Interviewer: How does a small helical protein grip a surface where oily side chains lie among charges and exposed backbone? Our target is the hydrogenase maturation factor HypA from Candidatus Bathyarchaeota archaeon.

Its sequence is: MLHEFSTAQTIIETIIKVAEKHNAKCVTEVNLEIGALTLLNIEQLTFSLKVLSEKTIVEGAKFKINYTPVKLKCLKCGYENIVKAEELNYEWPEFVFQFKCLKCGSKEVEAVEGKSCIIKDIKIKV

The starting minibinder, 65 residues long, is: MSKQVEKLLKLLPLLIYSFYKEARKAAKEPDPGTAKQALENVIIDYPKEIAAILKKIREVLEKEQ

The two are predicted to dock like this:
């Protein structure tokens, strides 16, 4: 557990801003996309979201979380593969993943999926 | 004490325990470069998160005055 509270705080602040721009009376549903590389504990994130939504227009909203595995792409040869969450080594520094291409061995590898912490959409009542 | 403050306070023991675990892990790391990076995460990131929770608690208490 490390960034769940601060991440939830950012999410709620963003939802409130968007909902207020649309003159919402309340937010009823929030759809989130959370990537495996965020290393966020979904249970702790959900708890923080609910607590931070209290006494705001987001209170009582249903949080739907779509968990996205890591997808790697080699920038040199174009090879792509999926890394399962259980294959991530959590004993190393959280933010230093030195992936190598499984096909060509290049260190020029990018995660094209699994990094996101995105508000996909919200449902509001006007 | 309000229920919102009680709920926010429940986050602190979990975070403090994680802080302790990561500090122990960093102190045991045999590779100096890996140990330095792990200690920086512990020294910088955990206090920031604790402070964020405490700041929110302060805000809630101020609104309840």
């Amino acid at each position: 557990m490390l960034h769940e509270f601060s991440t939830a705080q950012t999410i709620i602040e963003t939802i409130i801003k968007v909902a207020e721009k649309h003159n919402a009376k309340c937010v009823t549903e929030v759809n989130l996309e959370i990537g495996a590389l965020t290393l966020l504990n979904i249970e702790q994130l959900t708890f923080s979201l609910k607590v931070l939504s209290e006494k705001t227009i987001v209170e009582g909203a249903k949080f739907k979380i779509n968990y996205t595995p890591v997808k790697l792409k080699c920038l040199k040869c174009g090879y792509e593969n999926i890394v399962k969450a259980e294959e991530l080594n959590y004993e190393w520094p959280e933010f230093v993943f030195q992936f190598k291409c499984l096909k060509c061995g290049s260190k020029e590898v990018e995660a094209v999926e699994g990094k996101s912490c995105i508000i996909k959409d919200i449902k509001i009542k006007v | 004490m309000s229920k919102q403050v009680e709920k926010l306070l429940k986050l602190l023991p979990l975070l403090i325990y994680s802080f302790y675990k990561e500090a122990r892990k960093a102190a045991k790391e045999p590779d100096p470069g890996t140990a330095k990076q792990a200690l920086e995460n512990v020294i910088i990131d955990y206090p920031k998160e604790i402070a964020a929770i405490l700041k929110k608690i302060r805000e809630v208490l101020e609104k309840e005055q």

Designer: It has to cover the oily parts while finding partners for the polar groups it buries. Every structure and binding outcome here is computed, not measured.

Interviewer: Does L to T at position 11, with K to M at position 56, compromise binding?

Designer: Yes, predicted binding falls sharply, and no reliable pose remains. In the starting binder, L11 on the first helix lies against target M1, F5 and F47, while K56 on the second meets target F5 and L52. Small, polar threonine may cover that oily patch poorly, though either edit could be responsible.

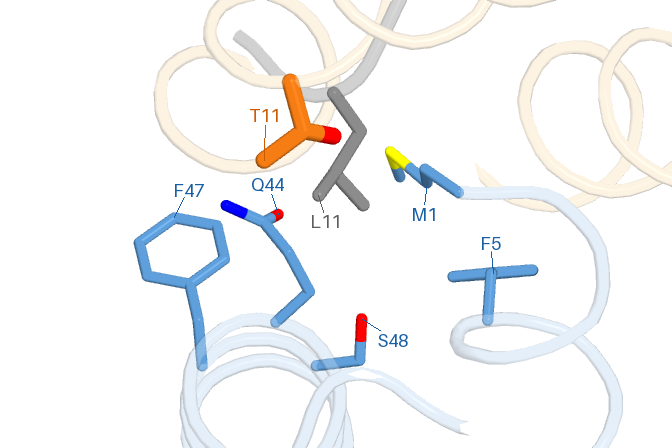
L to T at position 11, overlaid on the earlier pose, with the old side chain gray, the new orange, and target residues including M1, F5 and F47 blue. Throughout, dashed lines are the polar contacts of just the one model drawn; the text follows the consensus of the predictions, so the two can differ.

Interviewer: How do E to L at position 29 and K to E at position 63 alter the interaction?

Designer: The modelled interaction is enhanced, making this the current lead. Loop position 29, previously without a stable partner, now meets target W92, plausibly because leucine suits an aromatic face. Position 63 stays unengaged, and binder L11 loses target M1. The credit cannot be divided.

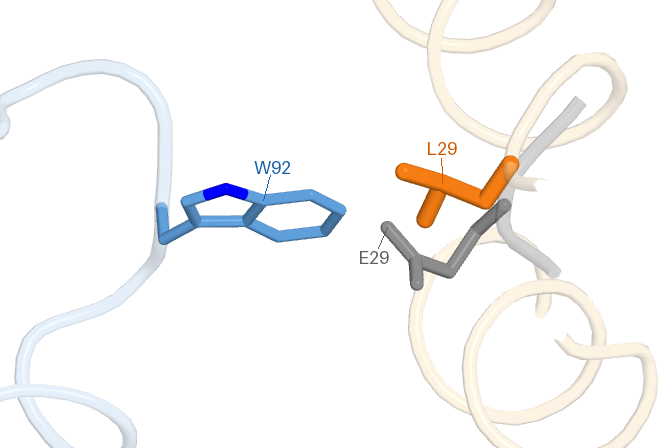
E to L at position 29, with target W92.

Interviewer: Is binding preserved with K to R at position 25 and P to A at position 47?

Designer: Preserved and improved, in the prediction, so both carry forward. The pose shifts, and position 25 trades a salt bridge with target E91 for packing against E91 and F95. Position 47 has no lasting contact either way, but removing proline may steady the second helix.

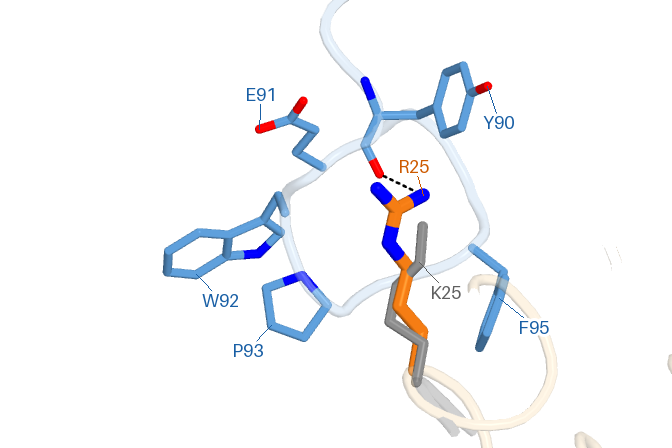
K to R at position 25, with the old binder overlaid on the new pose near target E91 and F95.

Interviewer: Give me a call on Y to F at position 46 with E to Q at position 49: keep, cut, or indifferent?

Designer: Cut; predicted binding is far worse, with no dependable pose. In the current lead, Y46 rests on target H3, and E49 hydrogen-bonds to target S6 and the backbone of F5 and S6. A carboxylate suits the exposed amides at a helix's start, so neutralising it may hurt, although tyrosine's hydroxyl disappears too.

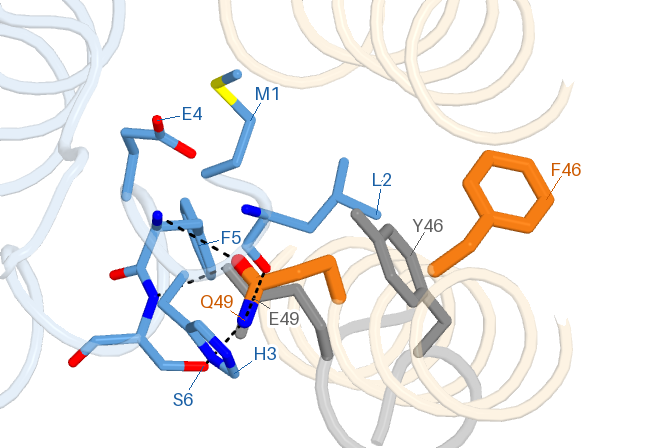
E to Q at position 49 and Y to F at position 46, with target H3, F5 and S6.

Interviewer: Categorise L to I at position 8 with L to K at position 29.

Designer: Strongly affinity-reducing, by prediction, and the binder's placement becomes uncertain. Binder L8 touches target V51, whereas L29 no longer has a consistent partner in the current lead. Isoleucine's branching near the backbone may spoil the fit, but the lysine cannot be cleared.

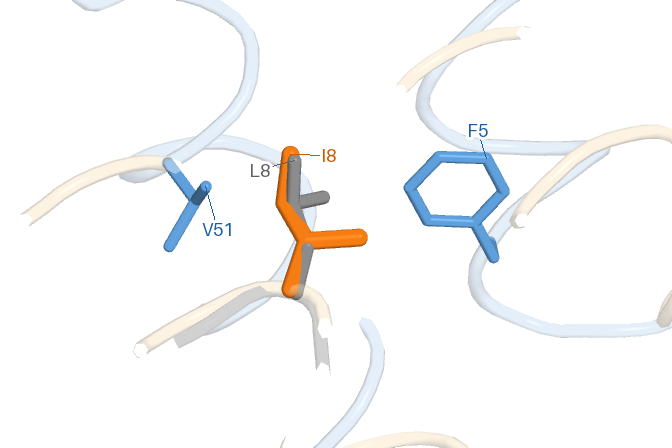
L to I at position 8, with target F5 and V51.

Interviewer: What's the binding outcome of L to V at position 15 with E to N at position 22?

Designer: No meaningful shift is predicted, so the current lead stays. Position 15 goes from grazing target H3 to grazing Q44. Position 22 swaps a faint touch on target F95 for a hydrogen bond and packing with E91, without evident net benefit.

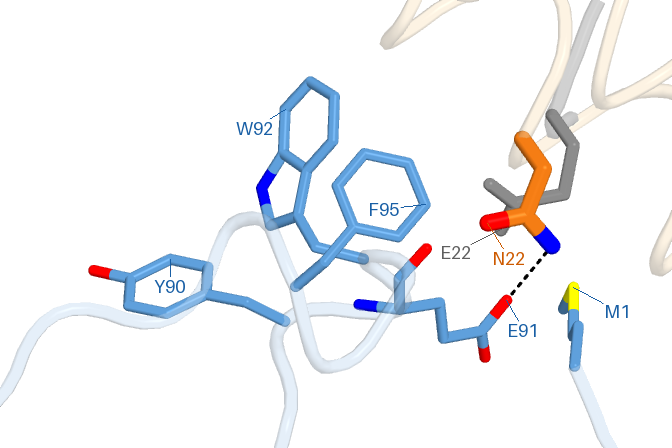
E to N at position 22, with target E91 and F95.

Interviewer: Does L to F at position 8, with D to G at position 45, compromise binding?

Designer: Yes, severely in the prediction, leaving no trustworthy pose. Phenylalanine may crowd the spot where binder L8 meets target V51. Glycine removes the side chain that hydrogen-bonds to target H3 and may also loosen the second helix.

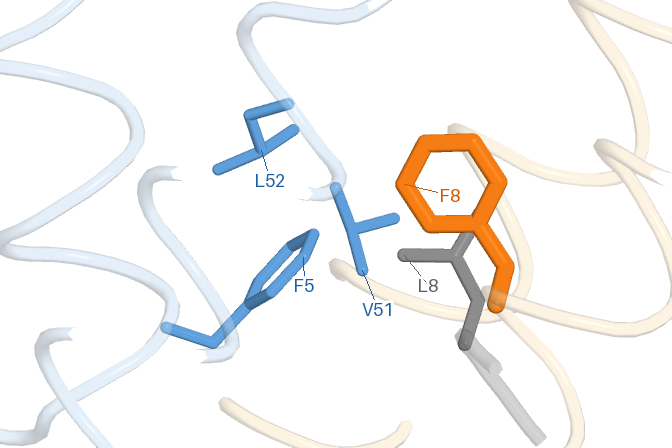
L to F at position 8, with target F5, V51 and L52.

Interviewer: How do L to Y at position 29 and E to Y at position 49 alter the interaction?

Designer: The computed interaction is greatly diminished, and the pose is unresolved. Binder L29 has no regular contact to lose, so suspicion falls on position 49, where a bulky ring probably cannot reproduce glutamate's hydrogen bonds to target F5 and S6.

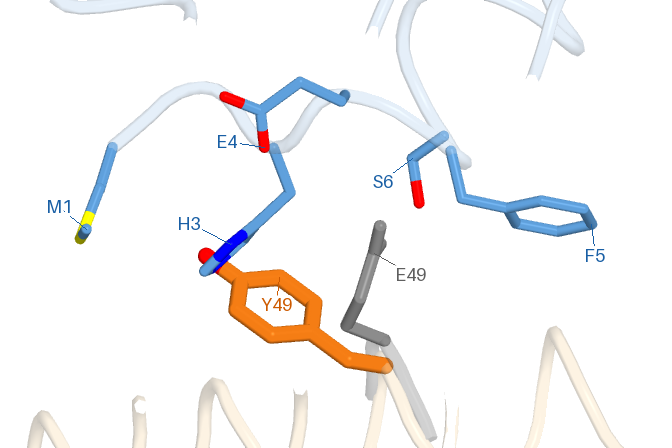
E to Y at position 49, overlaid on the earlier pose near target H3, F5 and S6.

Interviewer: Is binding preserved with L to A at position 15 and Y to T at position 46?

Designer: No, predicted binding is reduced. Alanine gives up a marginal contact with target H3, and threonine only brushes target L2 where tyrosine leaned on H3. New packing elsewhere on target F5 and L2 apparently fails to compensate.

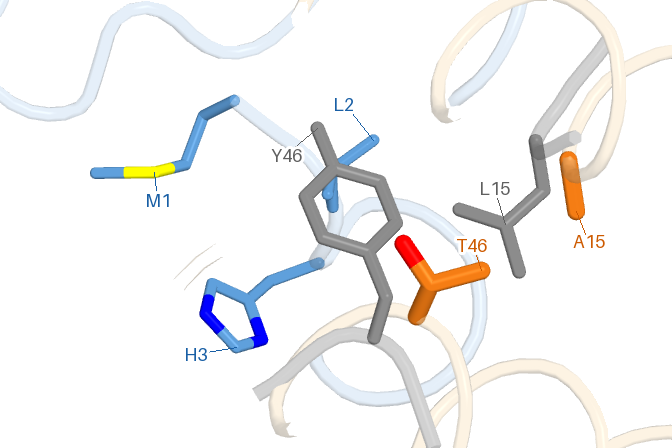
Y to T at position 46 and L to A at position 15, with target L2 and H3.

Interviewer: Keep, cut, or indifferent on E to Y at position 22 with I to E at position 53?

Designer: Cut; expected binding worsens greatly, and no clear pose emerges. Binder E22 only skims target F95, but I53 sits against target F5. Putting a charge against that ring is the likelier problem, though the variant doesn't isolate it.

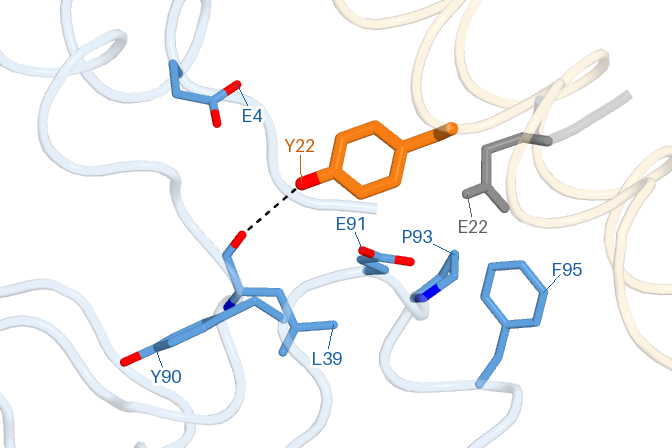
E to Y at position 22, with target E91, P93 and F95.

Interviewer: How would you categorise L to I at position 11 with L to A at position 15?

Designer: Affinity-enhancing, as modelled, and it becomes the current lead. Isoleucine keeps leucine's contacts with target F5 and F47 and adds S48 and V51, suggesting a closer fit. Alanine drops the slight touch on target H3. As the pose shifts, binder F19 and E22 take over from Y46 at target H3, and binder P30 reaches target W92.

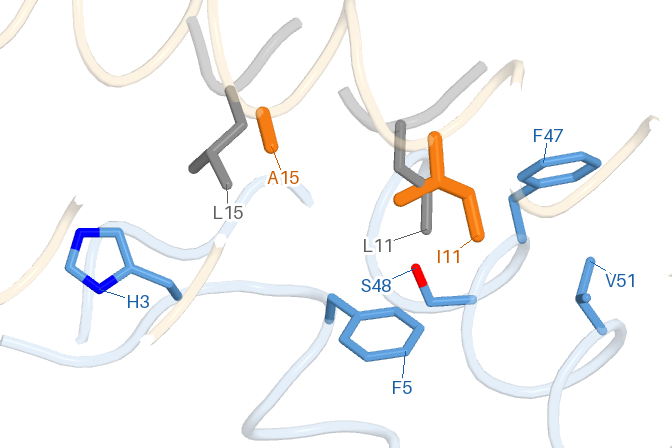
L to I at position 11 and L to A at position 15, with target H3, F5, F47, S48 and V51.

Interviewer: What comes of E to K at position 6 with L to R at position 39?

Designer: A large predicted reduction in binding, with no credible pose. Neither original residue holds the target, so the contacts don't explain it. Both edits make the binder more positive, which might matter.

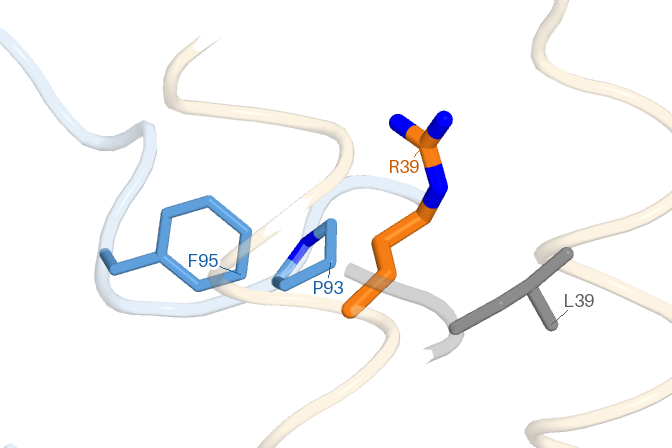
L to R at position 39, overlaid on the earlier pose near target P93 and F95.

Interviewer: Does I to V at position 11, with E to N at position 22, compromise binding?

Designer: Yes, predicted binding drops steeply. Valine, one carbon smaller, retains target F5 and F47 but loses S48 and V51. Asparagine loses glutamate's hydrogen bond to target H3 and scarcely reaches M1. That edit appears in an earlier neutral variant, but binder E22 does more in this pose, so both losses may count.

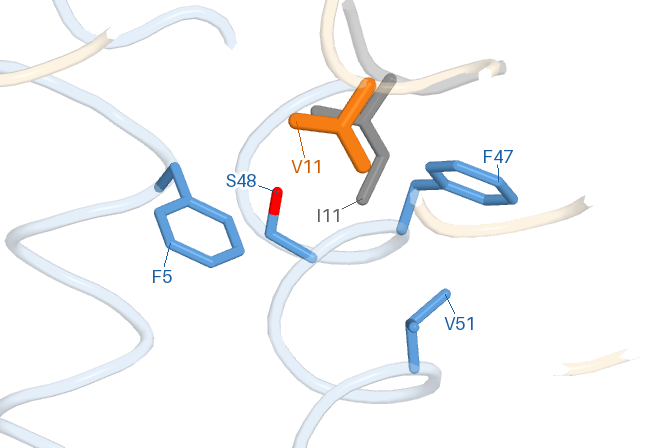
I to V at position 11, with target F5, F47, S48 and V51.

Interviewer: How do P to G at position 13 and L to E at position 61 alter the interaction?

Designer: The predicted interaction is enhanced, and both join the current lead. Neither position engages the target before or after, so the effect is presumably indirect, perhaps relief of proline strain in the first helix. Binder R25 gains a hydrogen bond to target Y90's backbone, and binder V42 meets target W92. Binder Y46 returns to target H3 as F19 and E22 release it.

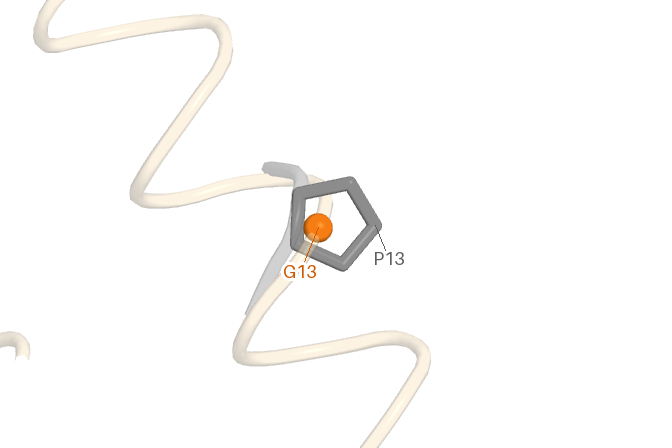
P to G at position 13, with no target residue near enough to draw.

Interviewer: Is binding preserved with M to P at position 1 and L to R at position 39?

Designer: Yes, essentially preserved in the prediction, and neither is adopted. Both positions lack steady target partners, before and after. Arginine's tolerance here points toward the lysine at position 6 in the earlier loss, although the surrounding design differs.

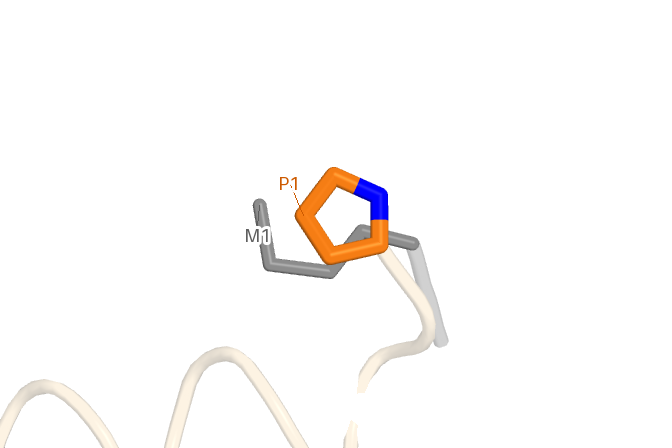
M to P at position 1, with no target residue near enough to draw.

Interviewer: Your call on I to W at position 11 with E to N at position 49?

Designer: Cut; modelled binding is far weaker, without a settled pose. Tryptophan may be too large for isoleucine's place among target F5, F47 and V51. Asparagine, shorter than glutamate and neutral, may miss the backbone of target F5 and S6.

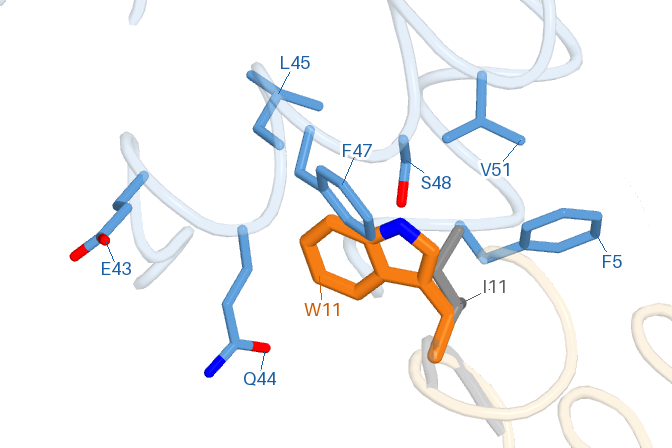
I to W at position 11, overlaid on the earlier pose near target F5, F47 and V51.

Interviewer: Categorise Q to R at position 4 with K to E at position 55.

Designer: Affinity-neutral, as computed, so the current lead stands. Glutamine's hydrogen bonds to target K55 and the V51 backbone give way to arginine lying against target K55. The binder's own position 55 remains unengaged. Binder E64 loses its salt bridge to target K55, and binder V42 leaves target W92, so these contacts may be dispensable.

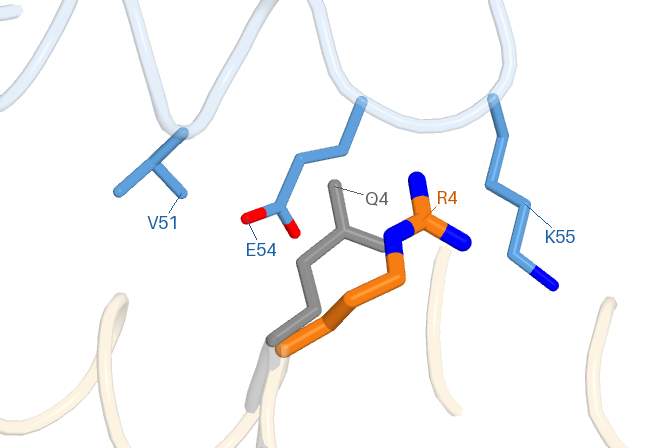
Q to R at position 4, with target V51, E54 and K55.

Interviewer: What's the outcome of K to S at position 10 with E to K at position 49?

Designer: A large reduction in predicted binding, with no convincing pose. Binder K10 merely grazes target F47. Charge reversal at position 49 is the likelier cause, since lysine's side chain cannot accept hydrogen bonds from the backbone of target F5 and S6.

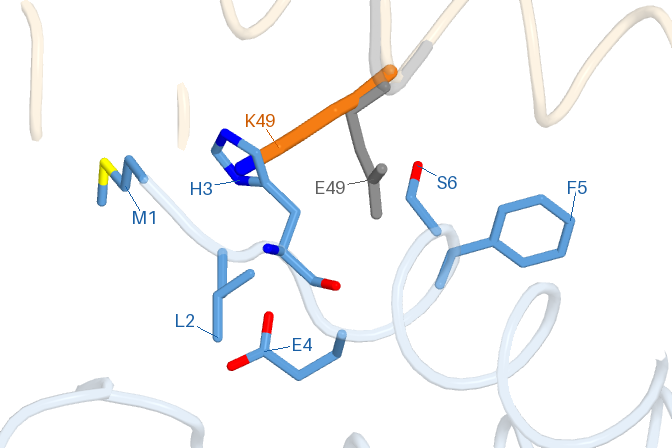
E to K at position 49, overlaid on the earlier pose near target H3, F5 and S6.

Interviewer: Which design comes out best?

Designer: The one carrying I11, G13, A15, R25, L29, A47, E61 and E63. It is predicted to bind far better than the start, with a confidently modelled interface.

Its sequence is: MSKQVEKLLKILGLAIYSFYKEARRAAKLPDPGTAKQALENVIIDYAKEIAAILKKIREVEEEEQ

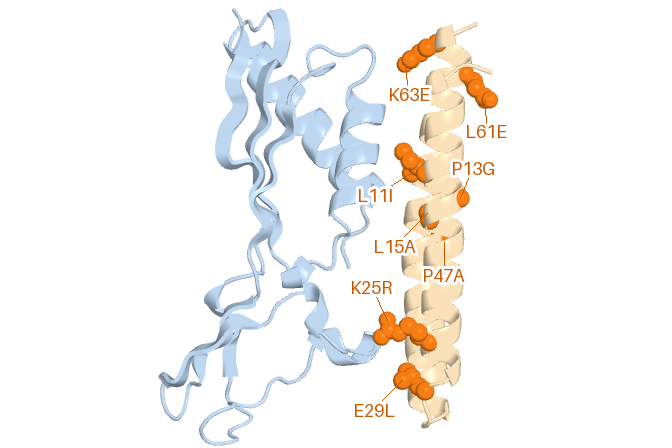
The final complex, with the target pale blue, the binder pale orange, and side chains that differ from the start as orange spheres.

Interviewer: What does this target want from a binder?

Designer: The predictions favor nonpolar cover over target F5, F47 and V51, supplied by binder L8, I11, A52 and I53, with isoleucine apparently the best fit tried at position 11. They also favor glutamate at position 49, facing the backbone of target F5 and S6. Every variant replacing it fares far worse, though each carries a second edit.

Around that core, binder D45 and Y46 flank target H3, binder R25 and V42 reach target Y90 through W92, and binder K7 pairs with target E54. Both variants that remove a helical proline improve predicted binding. The results argue against losing the carboxylate at position 49, shrinking or enlarging position 11, reshaping L8, or putting a charge at position 53.